Client: A loop proline sits amid the strand residues of this site on the chloroplastic ATP synthase epsilon chain of Emiliania huxleyi. What does an antibody need to bind there?

The target is: MSLNVRVITPDRIVWDANAEELILPSSTGQLGILTDHAPLLTALDIGVMRLKTGGNWISFVLMEGFAEVEDNKITILCNGAEEGASIDASTAQAALEKVTLLVDEAATKKEKIEATIELRKAKARLQAVA

The starting Fv is: VH: QVQLQESGPGLVKPSETLSLTCTVSGFSVRNSMLHWVRQAPGKGLEWLGVILANLFALYNTPFTSRLTISVDTSKNQFSLKLSSVTAADTAVYYCARLSFDLTLHWGQGTLVTVSS VL: EIVLTQSPDFQSVTPKEKVTITCRASQSVKKYLHWYQQKPDQSPKLLIKHASESVSGIPSRFSGSGSGTDFTLTINSLEAEDAATYYCQQIYEKPITFGQGTKLEIK

Co-folded model of the target and the binder:
């Protein structure tokens, strides 16, 4: 049995292939999808999506977006998507350290919010290469 | 059923801002990928840009300095503003939604004429 | 940006004839190419999606083929109502681009 998974950002089609299982960073928590899942529309948080295909797991870092599940078709619309295999682990670690400092040093509420978003992205990028 | 309808002034003076609204039904703008396309009289189709809900917009390169696409979730509408218009901006303007099968569902189009 | 080049720009055709329109992309768009029909004062109407997939409500005389960079729309037995302008469109990456159009007239 398989799922049809599409990951679409405003600028491109990032992924369009079948999968056996899908784990989404839903706004309410980690959400697992197998075949014959009930219809669902959920918001996605910045985090790691994991997709099983050909017996192997592939990771994606997703920015904010939405997922729709219907009839074994999963459409993911997000404002950014990056495959975990393309991420350099040492660069991701360095980015996490830098952005953690930015959160600590933020002087305004706007700066804190912006830095916190970057921290969540950096954590997800490091998680995706583990 | 998905429906989109463009509305706005049919005549805009040069140097002013062209402003259009797309009213939709059968889906929510807050979780959709939404497009604007135009067609000058007797010419081909030109993609203007896309917005993902109220999260991110991407504009075609010639329009990056003049174009704004925005979403009004409370009215289930999205809009286009194109500043500093000239006669070259005279066109039929279409709104559209990216469907699940990766095709566009188009509105009916509205003609905007830029003239003094 | 991906340029789509259609051929021919214009064709005058007798009813019942087979018509072939080509679309060539400057780089691969895989299967993500659509064909539209547009009549005067109307919005574009989707004919063929994903290079070769049929669309509900479209007569079976319309078919598409190709992948990658070379695509063809075929009308197997032209009818008078098929006089229109035809566009290919890629949706593989942004900016979304369209071919320059092919205008078909009936002799």

Consultant: That proline is target P10, numbering sequentially along each chain rather than by an antibody scheme. Heavy-chain M33, V50, L52, F56 and L58 surround it, along with light-chain K94. Every complex here is a model, and every binding outcome a prediction rather than a measurement. Each mutant is compared with the template, the best design so far.

Client: Is it true that heavy-chain F100D would leave binding unaffected?

Consultant: No, predicted binding drops sharply. In CDR-H3, the phenylalanine lies against target K73 and T75. With aspartate there is no reliable model of the complex, so its contacts are unknown. Presumably a charge near the lysine cannot replace the ring's broad surface.

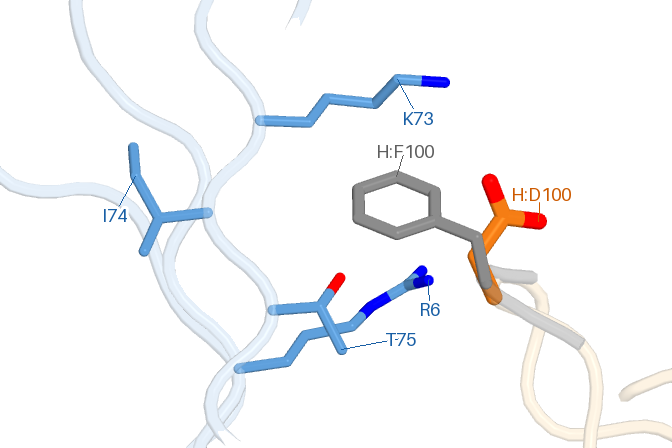
Heavy-chain F100D beside target R6, K73 and T75, with the old side chain gray, the new one orange and target residues blue. Throughout, dashed lines are the polar contacts of just the one model drawn; the text goes by what most predictions agree on, which may be fewer bonds.

Client: Evaluate heavy-chain L58F: better binder, worse binder, or equivalent?

Consultant: A far worse binder, by prediction. This CDR-H2 leucine touches target P10 and D11. The mutant cannot be placed with confidence, so I can only infer that a rigid, larger ring crowds that loop.

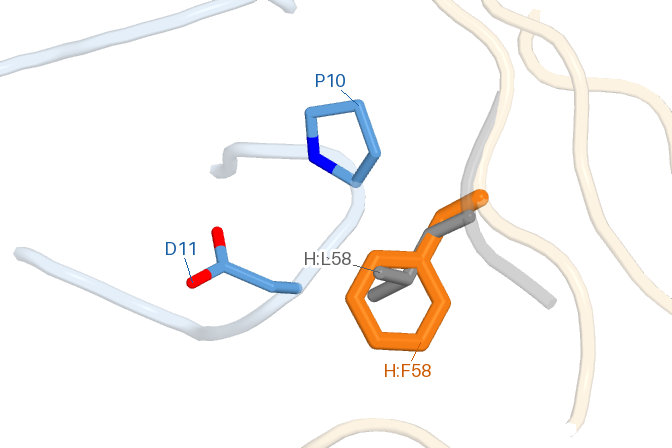
Heavy-chain L58F beside target P10 and D11.

Client: Should light-chain Y32R go into the affinity-maturation round?

Consultant: No; it is predicted to undermine binding severely. The CDR-L1 tyrosine rests against target I13 and D16 and hydrogen-bonds to the latter. Arginine could in principle pair with aspartate, but no dependable arrangement emerges. Tyrosine probably suits this mixed patch by offering both a ring and a hydroxyl.

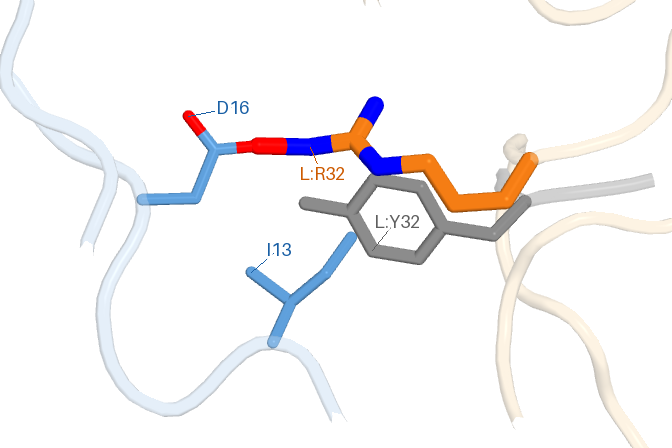
Light-chain Y32R beside target I13 and D16.

Client: Would heavy-chain N31Y leave binding unaffected?

Consultant: No, predicted binding rises. The CDR-H1 asparagine touches target F66, while tyrosine reaches target L41 as well. An aromatic ring likely covers this hydrophobic patch better than a small amide. N31Y joins the template.

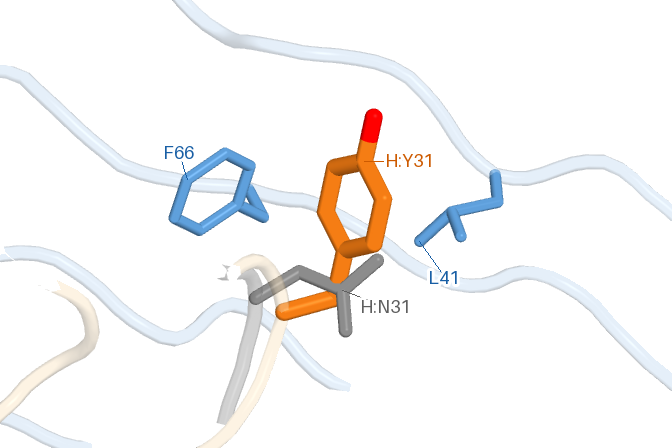
Heavy-chain N31Y beside target L41 and F66.

Client: Is heavy-chain L52M better, worse, or equivalent?

Consultant: A worse binder in the models. The CDR-H2 leucine meets target P10, L77, C78 and N79; methionine meets only target F66 and L77. Heavy-chain M33 also loses the proline. Light-chain Y92 gains a backbone hydrogen bond with target I13, apparently too little to offset the lost packing.

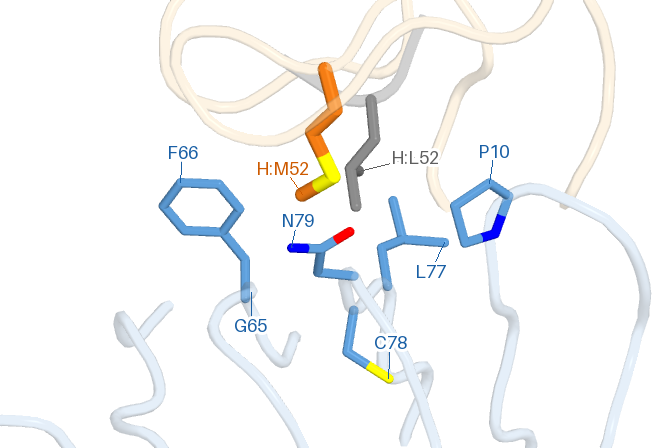
Heavy-chain L52M beside target P10, F66, L77, C78 and N79.

Client: Does heavy-chain M33L belong in the maturation round?

Consultant: No; computed binding is far weaker. The CDR-H1 methionine spans target P10 and L77, whereas leucine keeps only L77. Heavy-chain L52 also loses target P10, C78 and N79. A shorter, branched side chain seems to disturb its neighbor's fit along with its own.

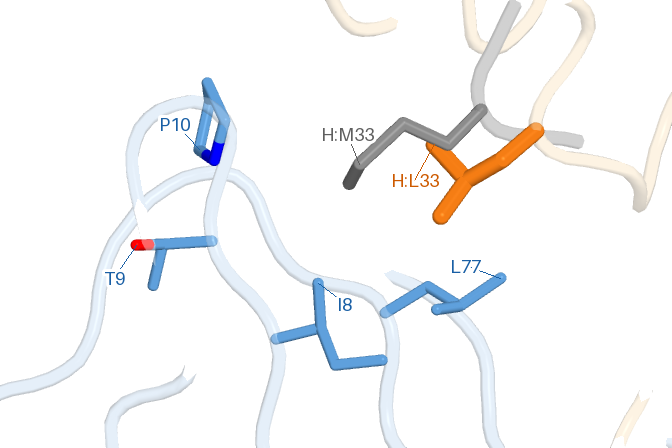
Heavy-chain M33L beside target I8, T9, P10 and L77.

Client: Is it true that light-chain K94A would make no difference?

Consultant: No, binding is expected to rise. The CDR-L3 lysine touches target P10 and D11 and hydrogen-bonds to the proline's backbone. Alanine gives up the proline but keeps both the packing and a backbone-to-backbone hydrogen bond with target D11. Meanwhile, light-chain Y92 gains a backbone bond with target I13, and light-chain E93 meets target R12. The smaller residue may let the loop settle along the target's strand. K94A joins N31Y in the template.

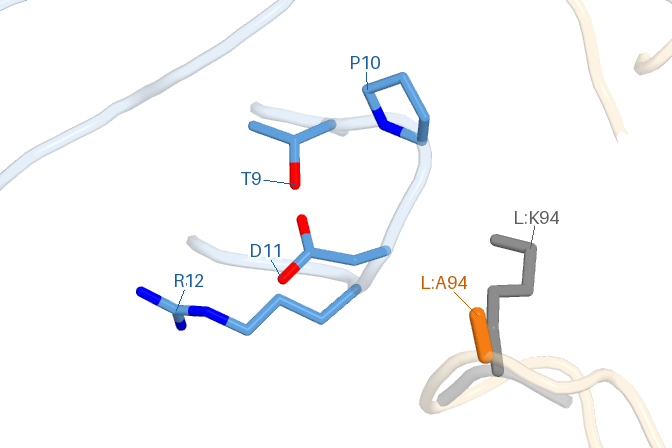
Light-chain K94A beside target P10, D11 and R12.

Client: How does heavy-chain A53G rate: better, worse, or equivalent?

Consultant: Equivalent in predicted binding. This CDR-H2 alanine touches target F66 in the starting design but has no lasting contact in the current template, and neither does glycine. Heavy-chain L55 picks up target F66 without evident benefit. The template keeps alanine.

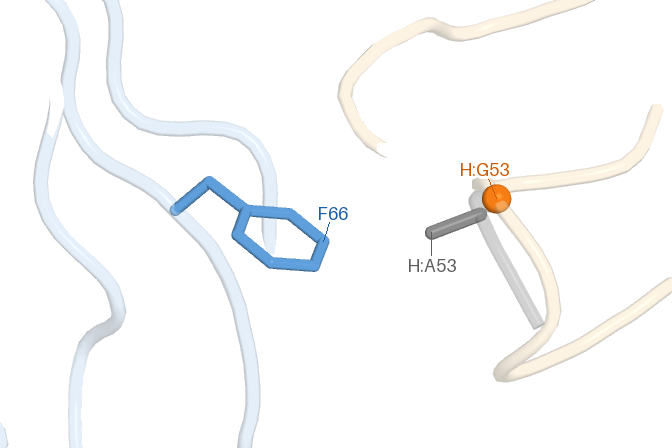
Heavy-chain A53G beside target F66.

Client: Should heavy-chain F100Y go into the round?

Consultant: Optional; modeled binding seems unaffected. In this template, phenylalanine contacts target E68 and T75, and its backbone hydrogen-bonds to target R6. Tyrosine retains that bond and lies against target R6, K73 and T75. Given the aspartate result, the ring is probably what matters. Phenylalanine stays.

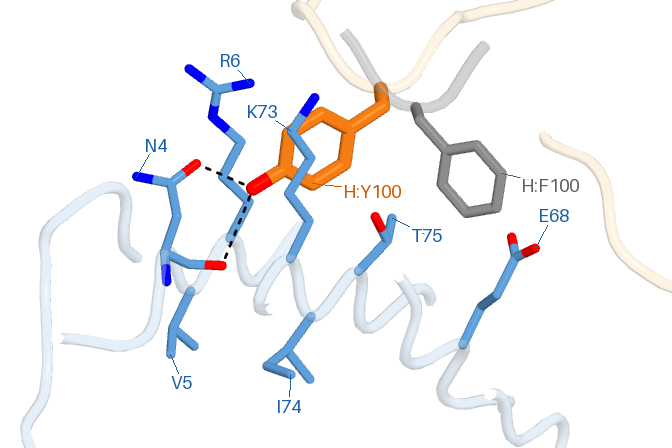
Heavy-chain F100Y beside target R6, E68, K73 and T75.

Client: Would binding be unaffected by heavy-chain S32W?

Consultant: No, it is predicted to fall steeply. The CDR-H1 serine only grazes target F66, and tryptophan finds no stable contact. Heavy-chain V50 loses target P10, and heavy-chain L52 loses target C78 and N79. The added bulk may displace the neighboring loop.

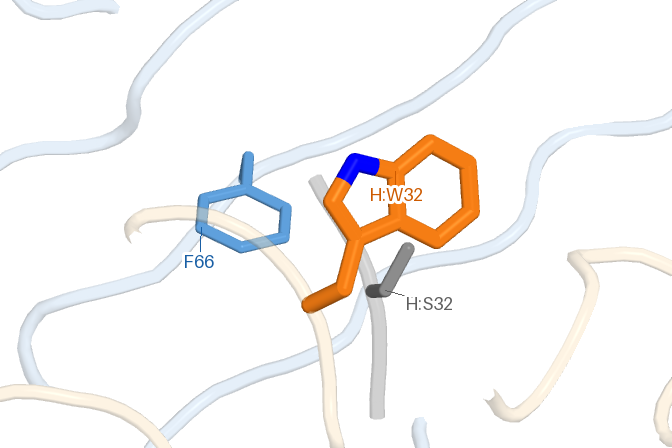
Heavy-chain S32W beside target F66.

Client: Evaluate heavy-chain L98E: better, worse, or equivalent?

Consultant: A far worse binder, as computed. Either residue at this CDR-H3 position merely brushes target I8. Heavy-chain F100 gains target L77, but heavy-chain M33 loses target I8 and heavy-chain L102 loses target R6. The direct contact explains little; burying a charge in nonpolar surroundings may be the cost.

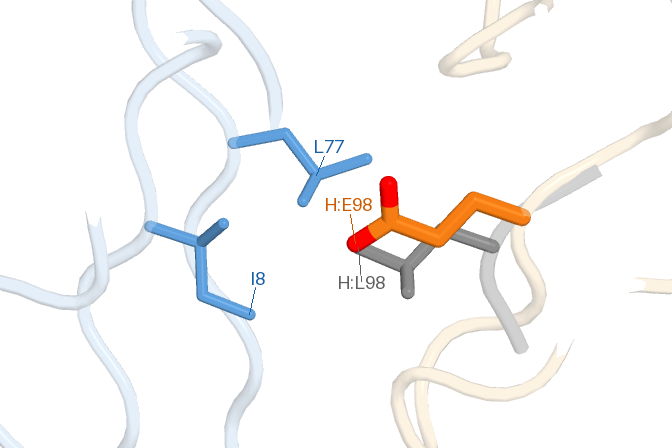
Heavy-chain L98E beside target I8 and L77.

Client: Should heavy-chain L52F go forward for maturation?

Consultant: No; it is expected to weaken binding. Leucine now touches target P10, F66, L77, C78 and N79. Phenylalanine trades the proline for target G65, and heavy-chain L58 loses the proline too, although heavy-chain L55 gains target N79. Both replacements here give up target P10, suggesting that leucine's shape fits it better.

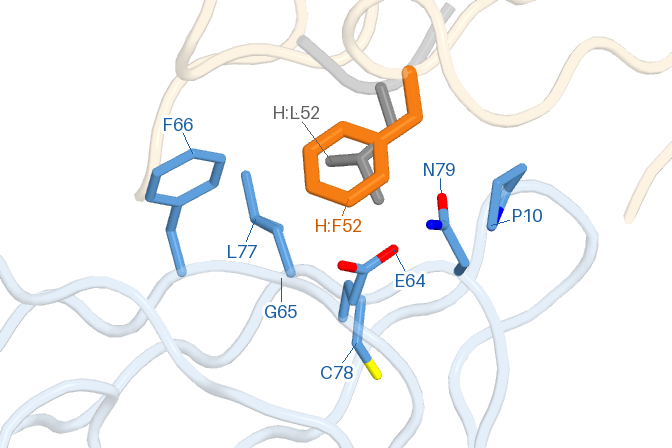
Heavy-chain L52F beside target P10, G65, F66, L77, C78 and N79.

Client: Is it true that heavy-chain F56I would leave binding unaffected?

Consultant: Yes, essentially unaffected in the prediction. The CDR-H2 phenylalanine touches target P10 and N79, and isoleucine retains only N79. This particular proline contact appears dispensable, perhaps because other residues still cover it. The template is unchanged.

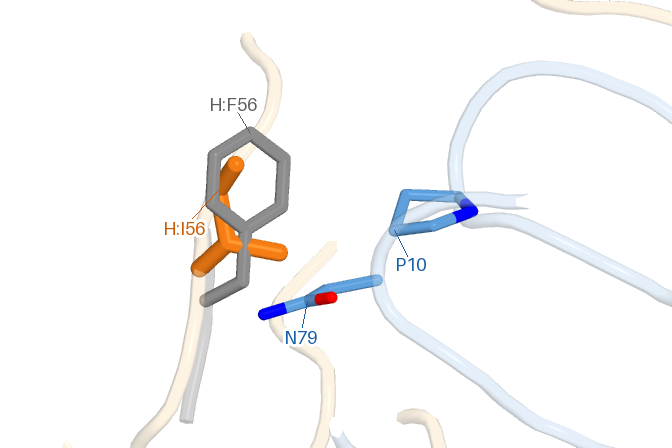
Heavy-chain F56I beside target P10 and N79.

Client: Is heavy-chain L55G a better binder, a worse one, or equivalent?

Consultant: Equivalent, by prediction. Glycine drops this CDR-H2 leucine's contact with target E64, and heavy-chain L52 loses target L77 and N79. However, heavy-chain N54 gains a hydrogen bond to target N79, and heavy-chain F100 reaches target L77. These shifts may cancel out. Leucine stays.

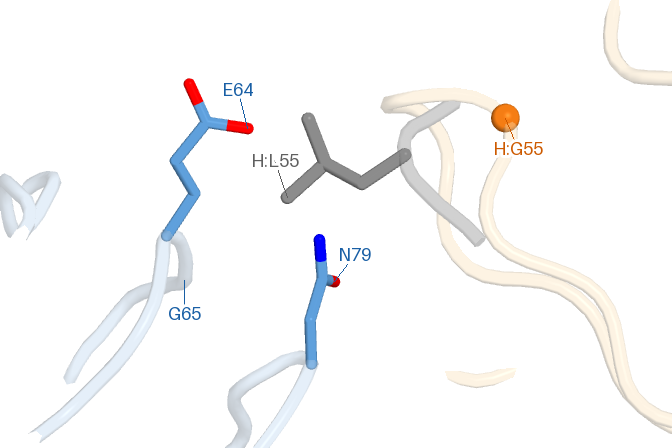
Heavy-chain L55G beside target E64, G65 and N79.

Client: Which design is best overall?

Consultant: The template carrying heavy-chain N31Y and light-chain K94A. It is predicted to bind far better than the starting design, with a confidently modeled interface. In that model, heavy-chain Y31 touches target F66 but not L41, so the latter contact is less certain.

Its sequence is: VH: QVQLQESGPGLVKPSETLSLTCTVSGFSVRYSMLHWVRQAPGKGLEWLGVILANLFALYNTPFTSRLTISVDTSKNQFSLKLSSVTAADTAVYYCARLSFDLTLHWGQGTLVTVSS VL: EIVLTQSPDFQSVTPKEKVTITCRASQSVKKYLHWYQQKPDQSPKLLIKHASESVSGIPSRFSGSGSGTDFTLTINSLEAEDAATYYCQQIYEAPITFGQGTKLEIK

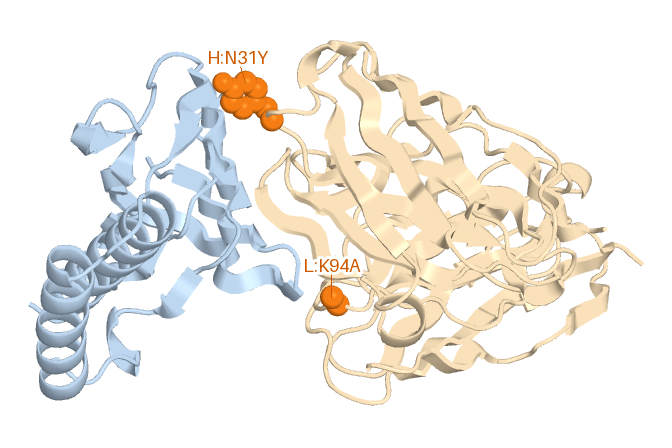
The whole final complex, target pale blue and binder pale orange, with the side chains from heavy-chain N31Y and light-chain K94A as orange spheres.

Client: So what does this target want from a binder?

Consultant: The predictions favor closely fitted hydrophobic side chains around target P10 and L77: methionine at heavy-chain 33 and leucines at heavy-chain 52 and 58. Around that center they favor aromatic rings, with heavy-chain Y31 on target F66, phenylalanine or tyrosine at heavy-chain 100 on target T75, and light-chain Y32 on target I13 and D16. They also prefer a small alanine at light-chain 94, with CDR-L3 bonding through its backbone to target D11 and I13.

Heavy-chain 53, 55 and 56 each tolerate the smaller residue tried. The models argue against extra bulk at heavy-chain 32 or 58, reshaping heavy-chain 33 or 52, acidic residues at heavy-chain 98 or 100, and arginine at light-chain 32.